# Side-chain requirements of a minibinder against an ASCH domain-containing protein

The target was an ASCH domain-containing protein. Its site combined a largely hydrophobic strand surface with an adjoining helical stretch and loops bearing an arginine and a tyrosine. An 84-residue helical minibinder was varied one mutation at a time, and each variant was compared with the best design so far, termed the reference. All structures and effects on binding were computed rather than measured, and may be mistaken.

Target sequence: MVGRRTTNNNHCARRIRAMINILLSVRLPFSGLILDGKKPWELRKNAPRIPRGEHVTLWLYESGKDGKRAIIGKCRLVIIASLYPYPPKGTLELSMKQACVTEEELRNYLPCRIWKVEDPVKLPAAVPLSAIGLTRPPQSWQYLTDEQAAILERRIA

Starting binder sequence: NKKLEDIKINLDGIKSEFKKIEDEEEFSPESVKKYKELNKKRKELEKELKKVKGDPEKKAELGDEIDLLALLMAAALQRKKEKQ

Predicted starting complex, target first:
């Protein structure tokens, strides 16, 4: 008979890390910069609320006429912070570098949210939105269902 | 309440000390030790902020400032390690 252990085995078997999956529309050149690890700070006007300890996967849809218009990879969304107008010079300069934006672009976009990303992974082939049952990309970002995320995860080698 | 103001004062102190370390050309052993101390204090302020009752908007603003400081500190440390 199958015996379930209370602490070690049963706890581990019952506790699958919570997975939050988000689809983000991003244009060239920033989509490539993120997946190359050169743009660890993505800037947006709003952000999801992410409870501490949650594992968050950020799937990238490469938007625009110049883009692949498909999902091209993923990264891990690890921290969200706010950047208010008139940041100190050091904060401004670091934000420009980490977000790969000019001072003019940054100042015109403040206030904003910083989405810190890590661990980029390129998909071996771009995945059309239809593969996850979508006909249109998000204006900025949207949550994905667990089933949509599972389809995408199977496309990673 | 006054605890939110105390958190702000302490946070500003951490920012000031971090700026001094950030201005250094190289990360001396003393500066690494100080960085670790400041990072510990920042995490303690984050925990204290979660416990403090007060104006939700002010709590959110301080939380955002603490999170931004965490990003700035982590990025600066990584950059100094890569330059060496």
């Amino acid at each position: 008979m199958v015996g379930r252990r209370t602490t070690n085995n049963n706890h581990c078997a019952r506790r699958i890390r919570a997975m939050i999956n988000i689809l983000l529309s991003v244009r060239l050149p920033f989509s490539g910069l993120i997946l190359d690890g050169k743009k660890p700070w993505e800037l947006r006007k709003n952000a999801p609320r992410i409870p501490r300890g949650e594992h968050v996967t950020l799937w990238l849809y490469e938007s625009g006429k110049d883009g692949k218009r498909a999902i091209i990879g993923k990264c891990r969304l690890v921290i969200i912070a706010s950047l208010y107008p008139y940041p100190p010079k050091g904060t401004l300069e670091l934000s420009m570098k980490q977000a790969c934006v000019t001072e003019e672009e940054l100042r015109n976009y403040l206030p904003c949210r910083i989405w810190k990303v890590e661990d980029p992974v390129k998909l071996p082939a771009a995945v059309p939105l239809s593969a996850i049952g979508l006909t249109r990309p998000p204006q900025s970002w949207q949550y994905l269902t667990d089933e949509q995320a599972a389809i995408l995860e199977r496309r990673i080698a | 309440n006054k605890k939110l103001e105390d958190i702000k004062i302490n946070l500003d102190g951490i920012k000031s000390e971090f700026k001094k370390i950030e201005d250094e050309e190289e990360f001396s052993p003393e500066s690494v030790k100080k960085y670790k101390e400041l990072n510990k204090k920042r995490k303690e302020l984050e925990k204290e902020l979660k416990k403090v009752k007060g104006d939700p908007e002010k709590k959110a603003e301080l939380g955002d400032e603490i999170d931004l400081l965490a990003l700035l500190m982590a990025a600066a440390l990584q950059r100094k390690k890569e330059k060496q």

In the starting model, binder helix 3 supplied most of the interface. Its Leu71 lay against target Trp41, Ile79, Ile114 and Lys116, its Asp64 hydrogen-bonded to target Ser82 and Tyr84, and its Asp67 rested on target Ala81. Binder Leu72 and Ala75 met Thr91 and Leu94, respectively, on the target's helical stretch. From binder helix 2, Glu46 and Lys50 approached target Arg52.

## Helix 1 and the contacts around the target loops

K19E, in binder helix 1, was predicted to bind much more weakly than the starting design, the initial reference. Lys19 had no persistent contact with the target, and the variant could not be placed reliably, so the contacts did not explain the cost of this charge reversal.

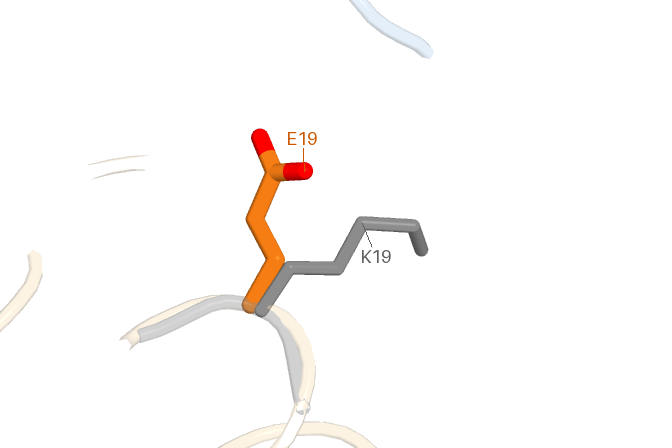
Close-up of K19E laid onto the earlier design's pose, with the old side chain gray and the new one orange; target residues, blue in other close-ups, are too distant to be drawn. These views use one predicted model apiece and draw its polar contacts as dashes; the text goes by what most predictions agree on, which may be fewer bonds.

In helix 2, E46P weakened predicted binding. Binder Glu46 had lain against target Arg52 and formed a salt bridge with it, whereas the proline variant had no dependable binding geometry. Proline removes the charge and tends to disrupt helices, and either effect could have contributed.

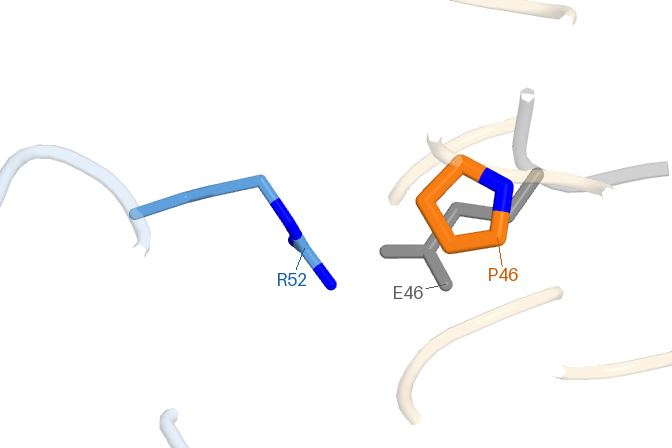
Close-up of binder mutation E46P with target Arg52.

With E46Y at the same position, the binder was predicted to bind far more weakly, and again no convincing complex emerged. Tyrosine fits a helix more readily than proline but likewise cannot form the salt bridge, suggesting that a negative charge opposite target Arg52 mattered.

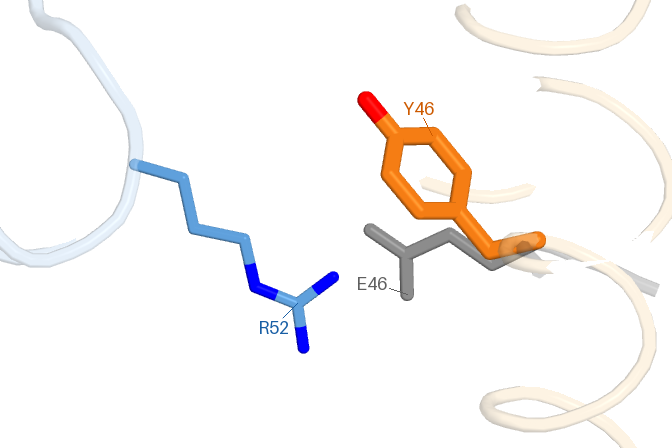
Close-up of binder mutation E46Y with target Arg52.

Much weaker binding was also predicted for E61L, early in helix 3. Binder Glu61 had only grazed target Tyr84, and the leucine variant's position on the target was uncertain. So marginal a contact did little to explain the loss.

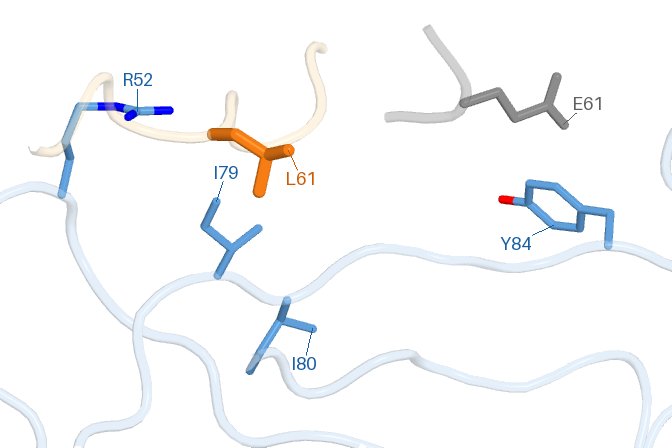
Close-up of E61L laid onto the earlier design's pose, with target Arg52, Ile79, Ile80 and Tyr84.

The D67S variant, further along helix 3, was predicted to bind more weakly. Binder Asp67 had leaned on target Ala81, while the serine variant yielded no trustworthy arrangement. A shorter, neutral side chain may have sacrificed packing or attraction to this basic site. The starting design remained the reference.

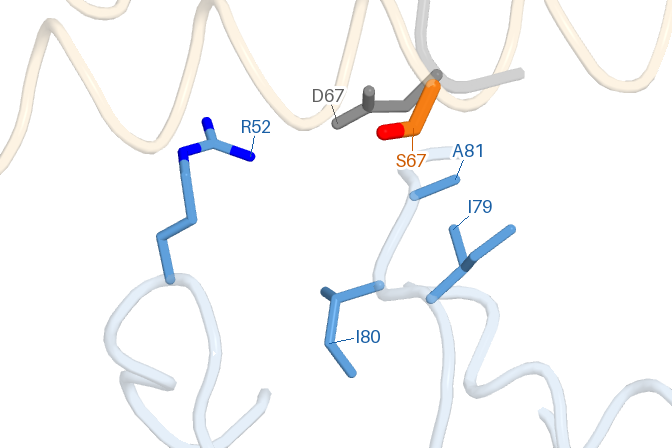
Close-up of D67S with target Arg52, Ile79, Ile80 and Ala81.

## The helical edge and the strand surface

E22Q, in helix 1, was predicted to bind more tightly and became the reference. Binder Glu22 had made no lasting contact, whereas Gln22 brushed target Gly90 and Leu94. Elsewhere, binder Leu68, Ala75 and Arg79 gained contacts with target Leu83, Gln98 and Lys97, respectively, while binder Asp67 left target Ala81. A neutral amide is cheaper to desolvate than a carboxylate, which may have let the binder settle against this partly nonpolar edge.

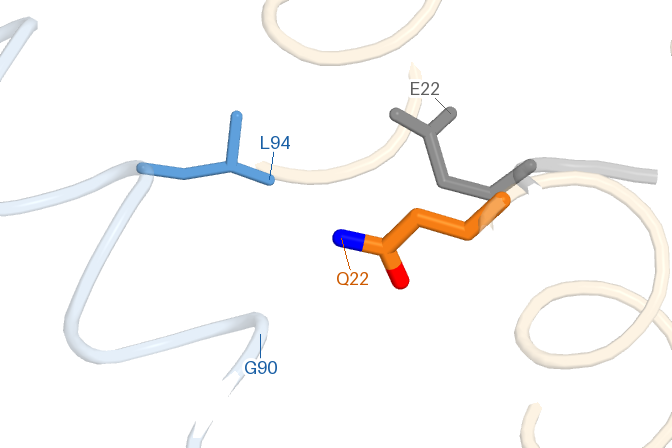
Close-up of E22Q with target Gly90 and Leu94.

Adding G63Y to helix 3 gave weaker predicted binding than the E22Q reference. Neither glycine nor tyrosine engaged the target consistently, yet the binder adopted a different pose. The bulky ring presumably acted indirectly.

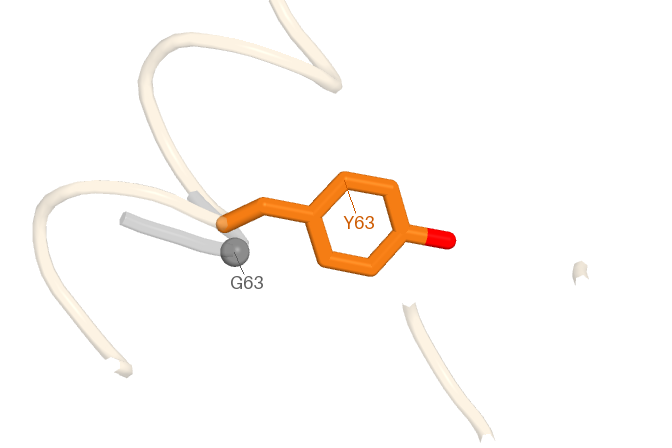
Close-up of G63Y, with no target residue near enough to be drawn.

The L71A variant was predicted to bind much more weakly. Binder Leu71 had occupied the patch formed by target Trp41, Ile79, Ile114 and Lys116, and with alanine the complex could not be modelled with confidence. A methyl group probably covered too little of this hydrophobic surface for the rest of this particular interface to compensate.

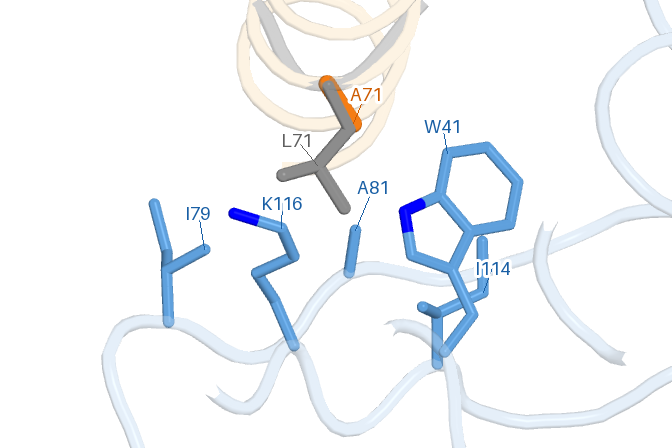
Close-up of L71A laid onto the earlier design's pose, with target Trp41, Ile79, Ala81, Ile114 and Lys116.

K19E, now on the E22Q background, left predicted binding essentially unchanged and was not retained. Binder Glu19 made a glancing contact with target Pro88, which lysine had lacked, while binder Arg79 lost its contact with target Lys97. The earlier penalty for this mutation thus appeared to depend on the background, perhaps on having another negative charge nearby at binder position 22.

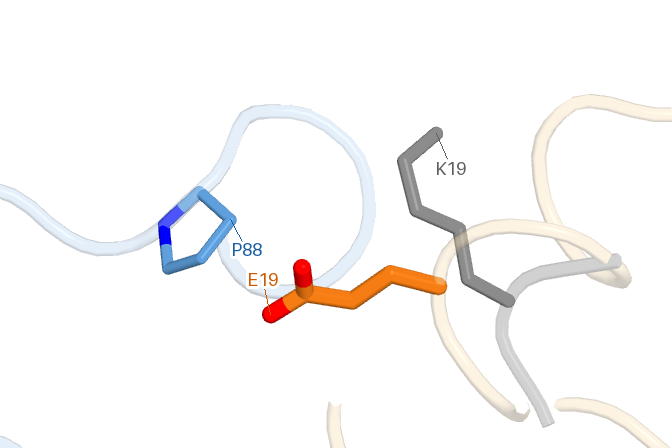
Close-up of K19E with target Pro88.

For L71I, the prediction was weaker binding. Isoleucine reached the same four target residues as leucine, but binder Leu68 no longer lay against target Leu83. Branching next to the backbone may have altered how helix 3 was seated, implying that shape mattered as well as hydrophobicity.

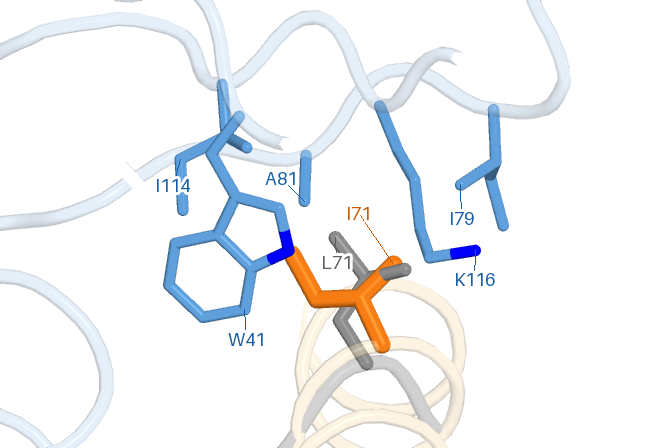
Close-up of L71I with target Trp41, Ile79, Ala81, Ile114 and Lys116.

## The face and flanks of binder helix 3

L69Y tightened predicted binding, making E22Q/L69Y the reference. Binder Leu69 had no regular partner on the target, while Tyr69 lightly touched target Thr91, and Phe18 in binder helix 1 came to rest on target Leu94. Because the tyrosine's own contact was slight, it may have helped mainly by adjusting how the binder's helices met the target's helical stretch.

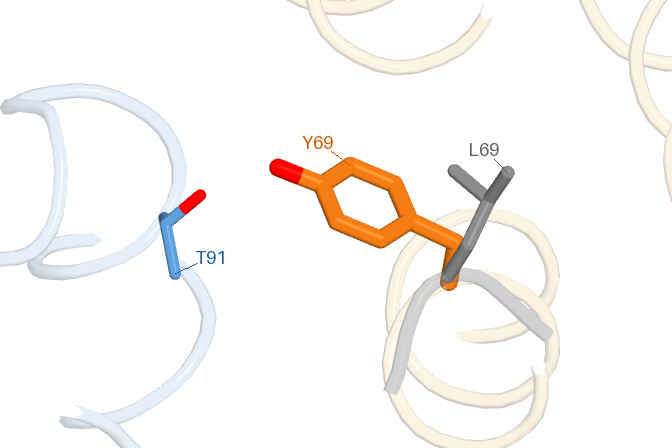
Close-up of L69Y with target Thr91.

Against this reference, E61I was predicted to bind far more weakly. The faint contact of binder Glu61 with target Tyr84 gave way to a poorly defined complex, as it had with leucine. Both hydrophobic replacements were therefore costly, possibly because glutamate contributed longer-range attraction or stabilized the binder itself.

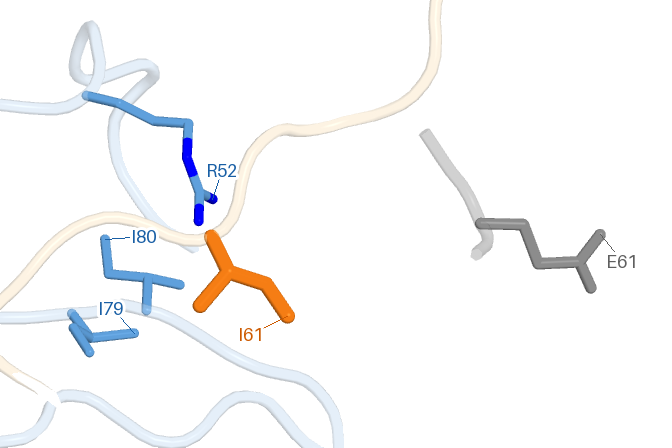
Close-up of E61I laid onto the earlier design's pose, with target Arg52, Ile79 and Ile80.

When L71A was repeated on E22Q/L69Y, the variant was predicted to bind about as tightly as the reference, which was kept. Of leucine's four target partners, alanine retained only Trp41. Binder Asp64, Asp67 and Leu68 also lost packing against target Ser82, Ile79 and Leu83, respectively. These losses left the neutral outcome unexplained, although Tyr69 may have made the interface less dependent on the strand surface.

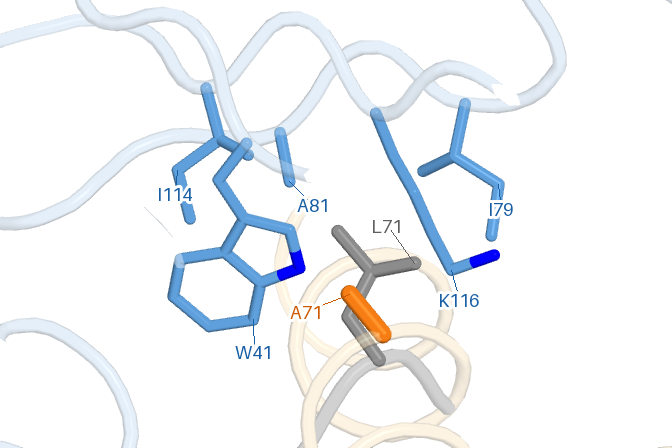
Close-up of L71A with target Trp41, Ile79, Ala81, Ile114 and Lys116.

Tighter binding was predicted for A74S, and E22Q/L69Y/A74S became the reference. Neither alanine nor serine held a contact with the target. However, binder Ala75 and Arg79 gained packing against target Leu94, and binder Lys50 was no longer close to the like-charged target Arg52. A small repositioning may thus have improved packing while relieving repulsion.

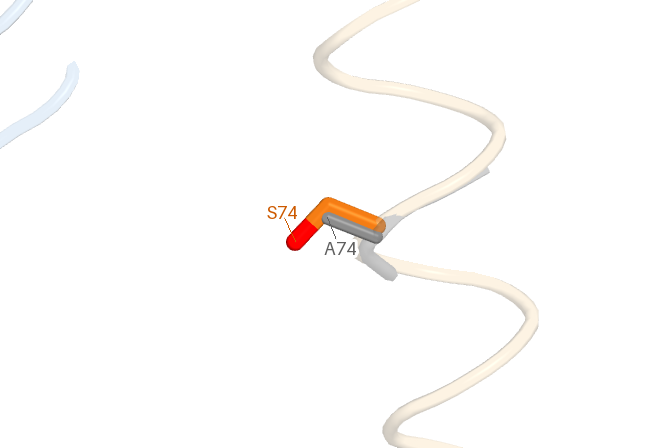
Close-up of A74S, with no target residue near enough to be drawn.

On this background, G63Y was predicted to bind much more weakly. Position 63 again formed no stable contact, but binder Phe18, Ala75 and Arg79 all lost their packing against target Leu94. As before, the added bulk seemed to disturb the interface from a distance.

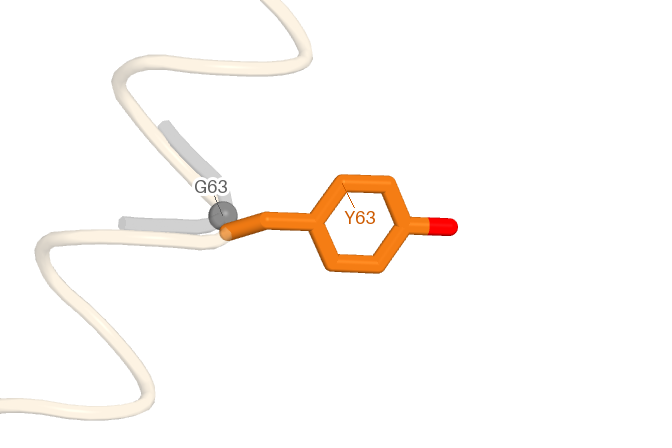
Close-up of G63Y, with no target residue within drawing range.

K58E, near the start of helix 3, led to far weaker predicted binding. Neither side chain had a consistent target partner, but the binder took up a different pose. Direct contacts offered no explanation, though the charge reversal could have upset interactions within the binder.

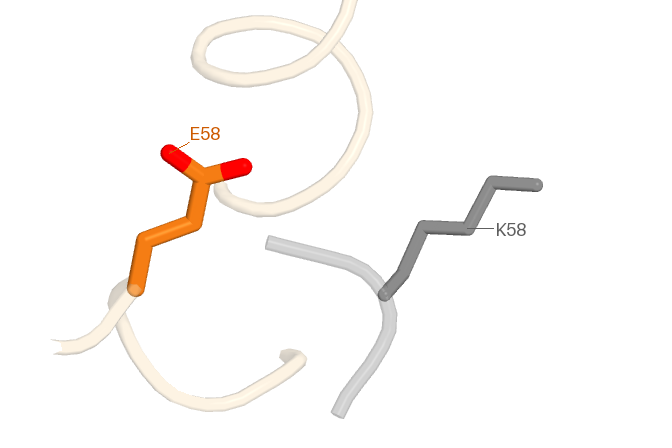
Close-up of K58E with the old binder laid onto the new pose and no target residue near enough to be drawn.

## The interface as a whole

The best design was E22Q/L69Y/A74S, which had a confidently modelled interface and was predicted to bind much more tightly than the starting binder.

Final binder sequence: NKKLEDIKINLDGIKSEFKKIQDEEEFSPESVKKYKELNKKRKELEKELKKVKGDPEKKAELGDEIDLYALLMSAALQRKKEKQ

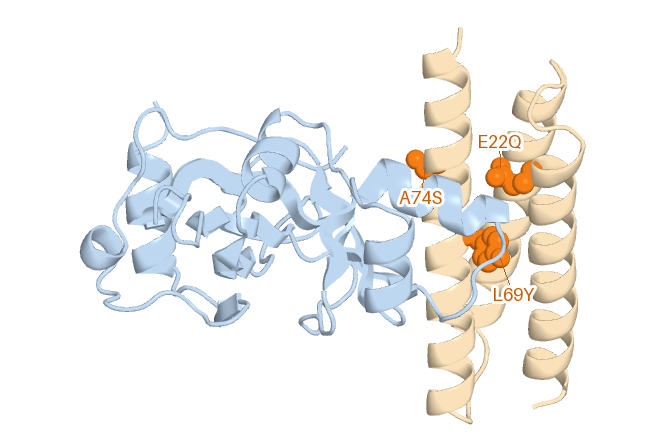
The whole final complex, with the target pale blue, the binder pale orange and the side chains changed by E22Q/L69Y/A74S shown as orange spheres.

The predictions favored a hydrophobic centre bordered by complementary charges. Binder Leu71 covered target Trp41, Ile79, Ile114 and Lys116, and binder Leu68 met target Leu83. Binder Phe18, Leu72, Ala75 and Arg79 gathered around target Leu94, with the binder's neutral Gln22 against target Gly90. Around this centre, binder Glu46 and Asp67 formed salt bridges with target Arg52, Asp64 with target Arg113, and Glu82 with target Lys97. Asp64 also hydrogen-bonded to target Ser82. Of these binder positions, only 22, 46, 67 and 71 were varied, so the other roles rested on the modelled structure alone.

For a binder to this site, the predictions favored leucine at 71, acidic side chains at 46, 61 and 67, glutamine at 22, tyrosine at 69 and serine at 74. They disfavored isoleucine at 71, proline or tyrosine at 46, serine at 67, aliphatic residues at 61, tyrosine at 63 and charge reversal at 58. Alanine at 71 and glutamate at 19 were each tolerated in one background and very costly in another, and neither improved predicted binding.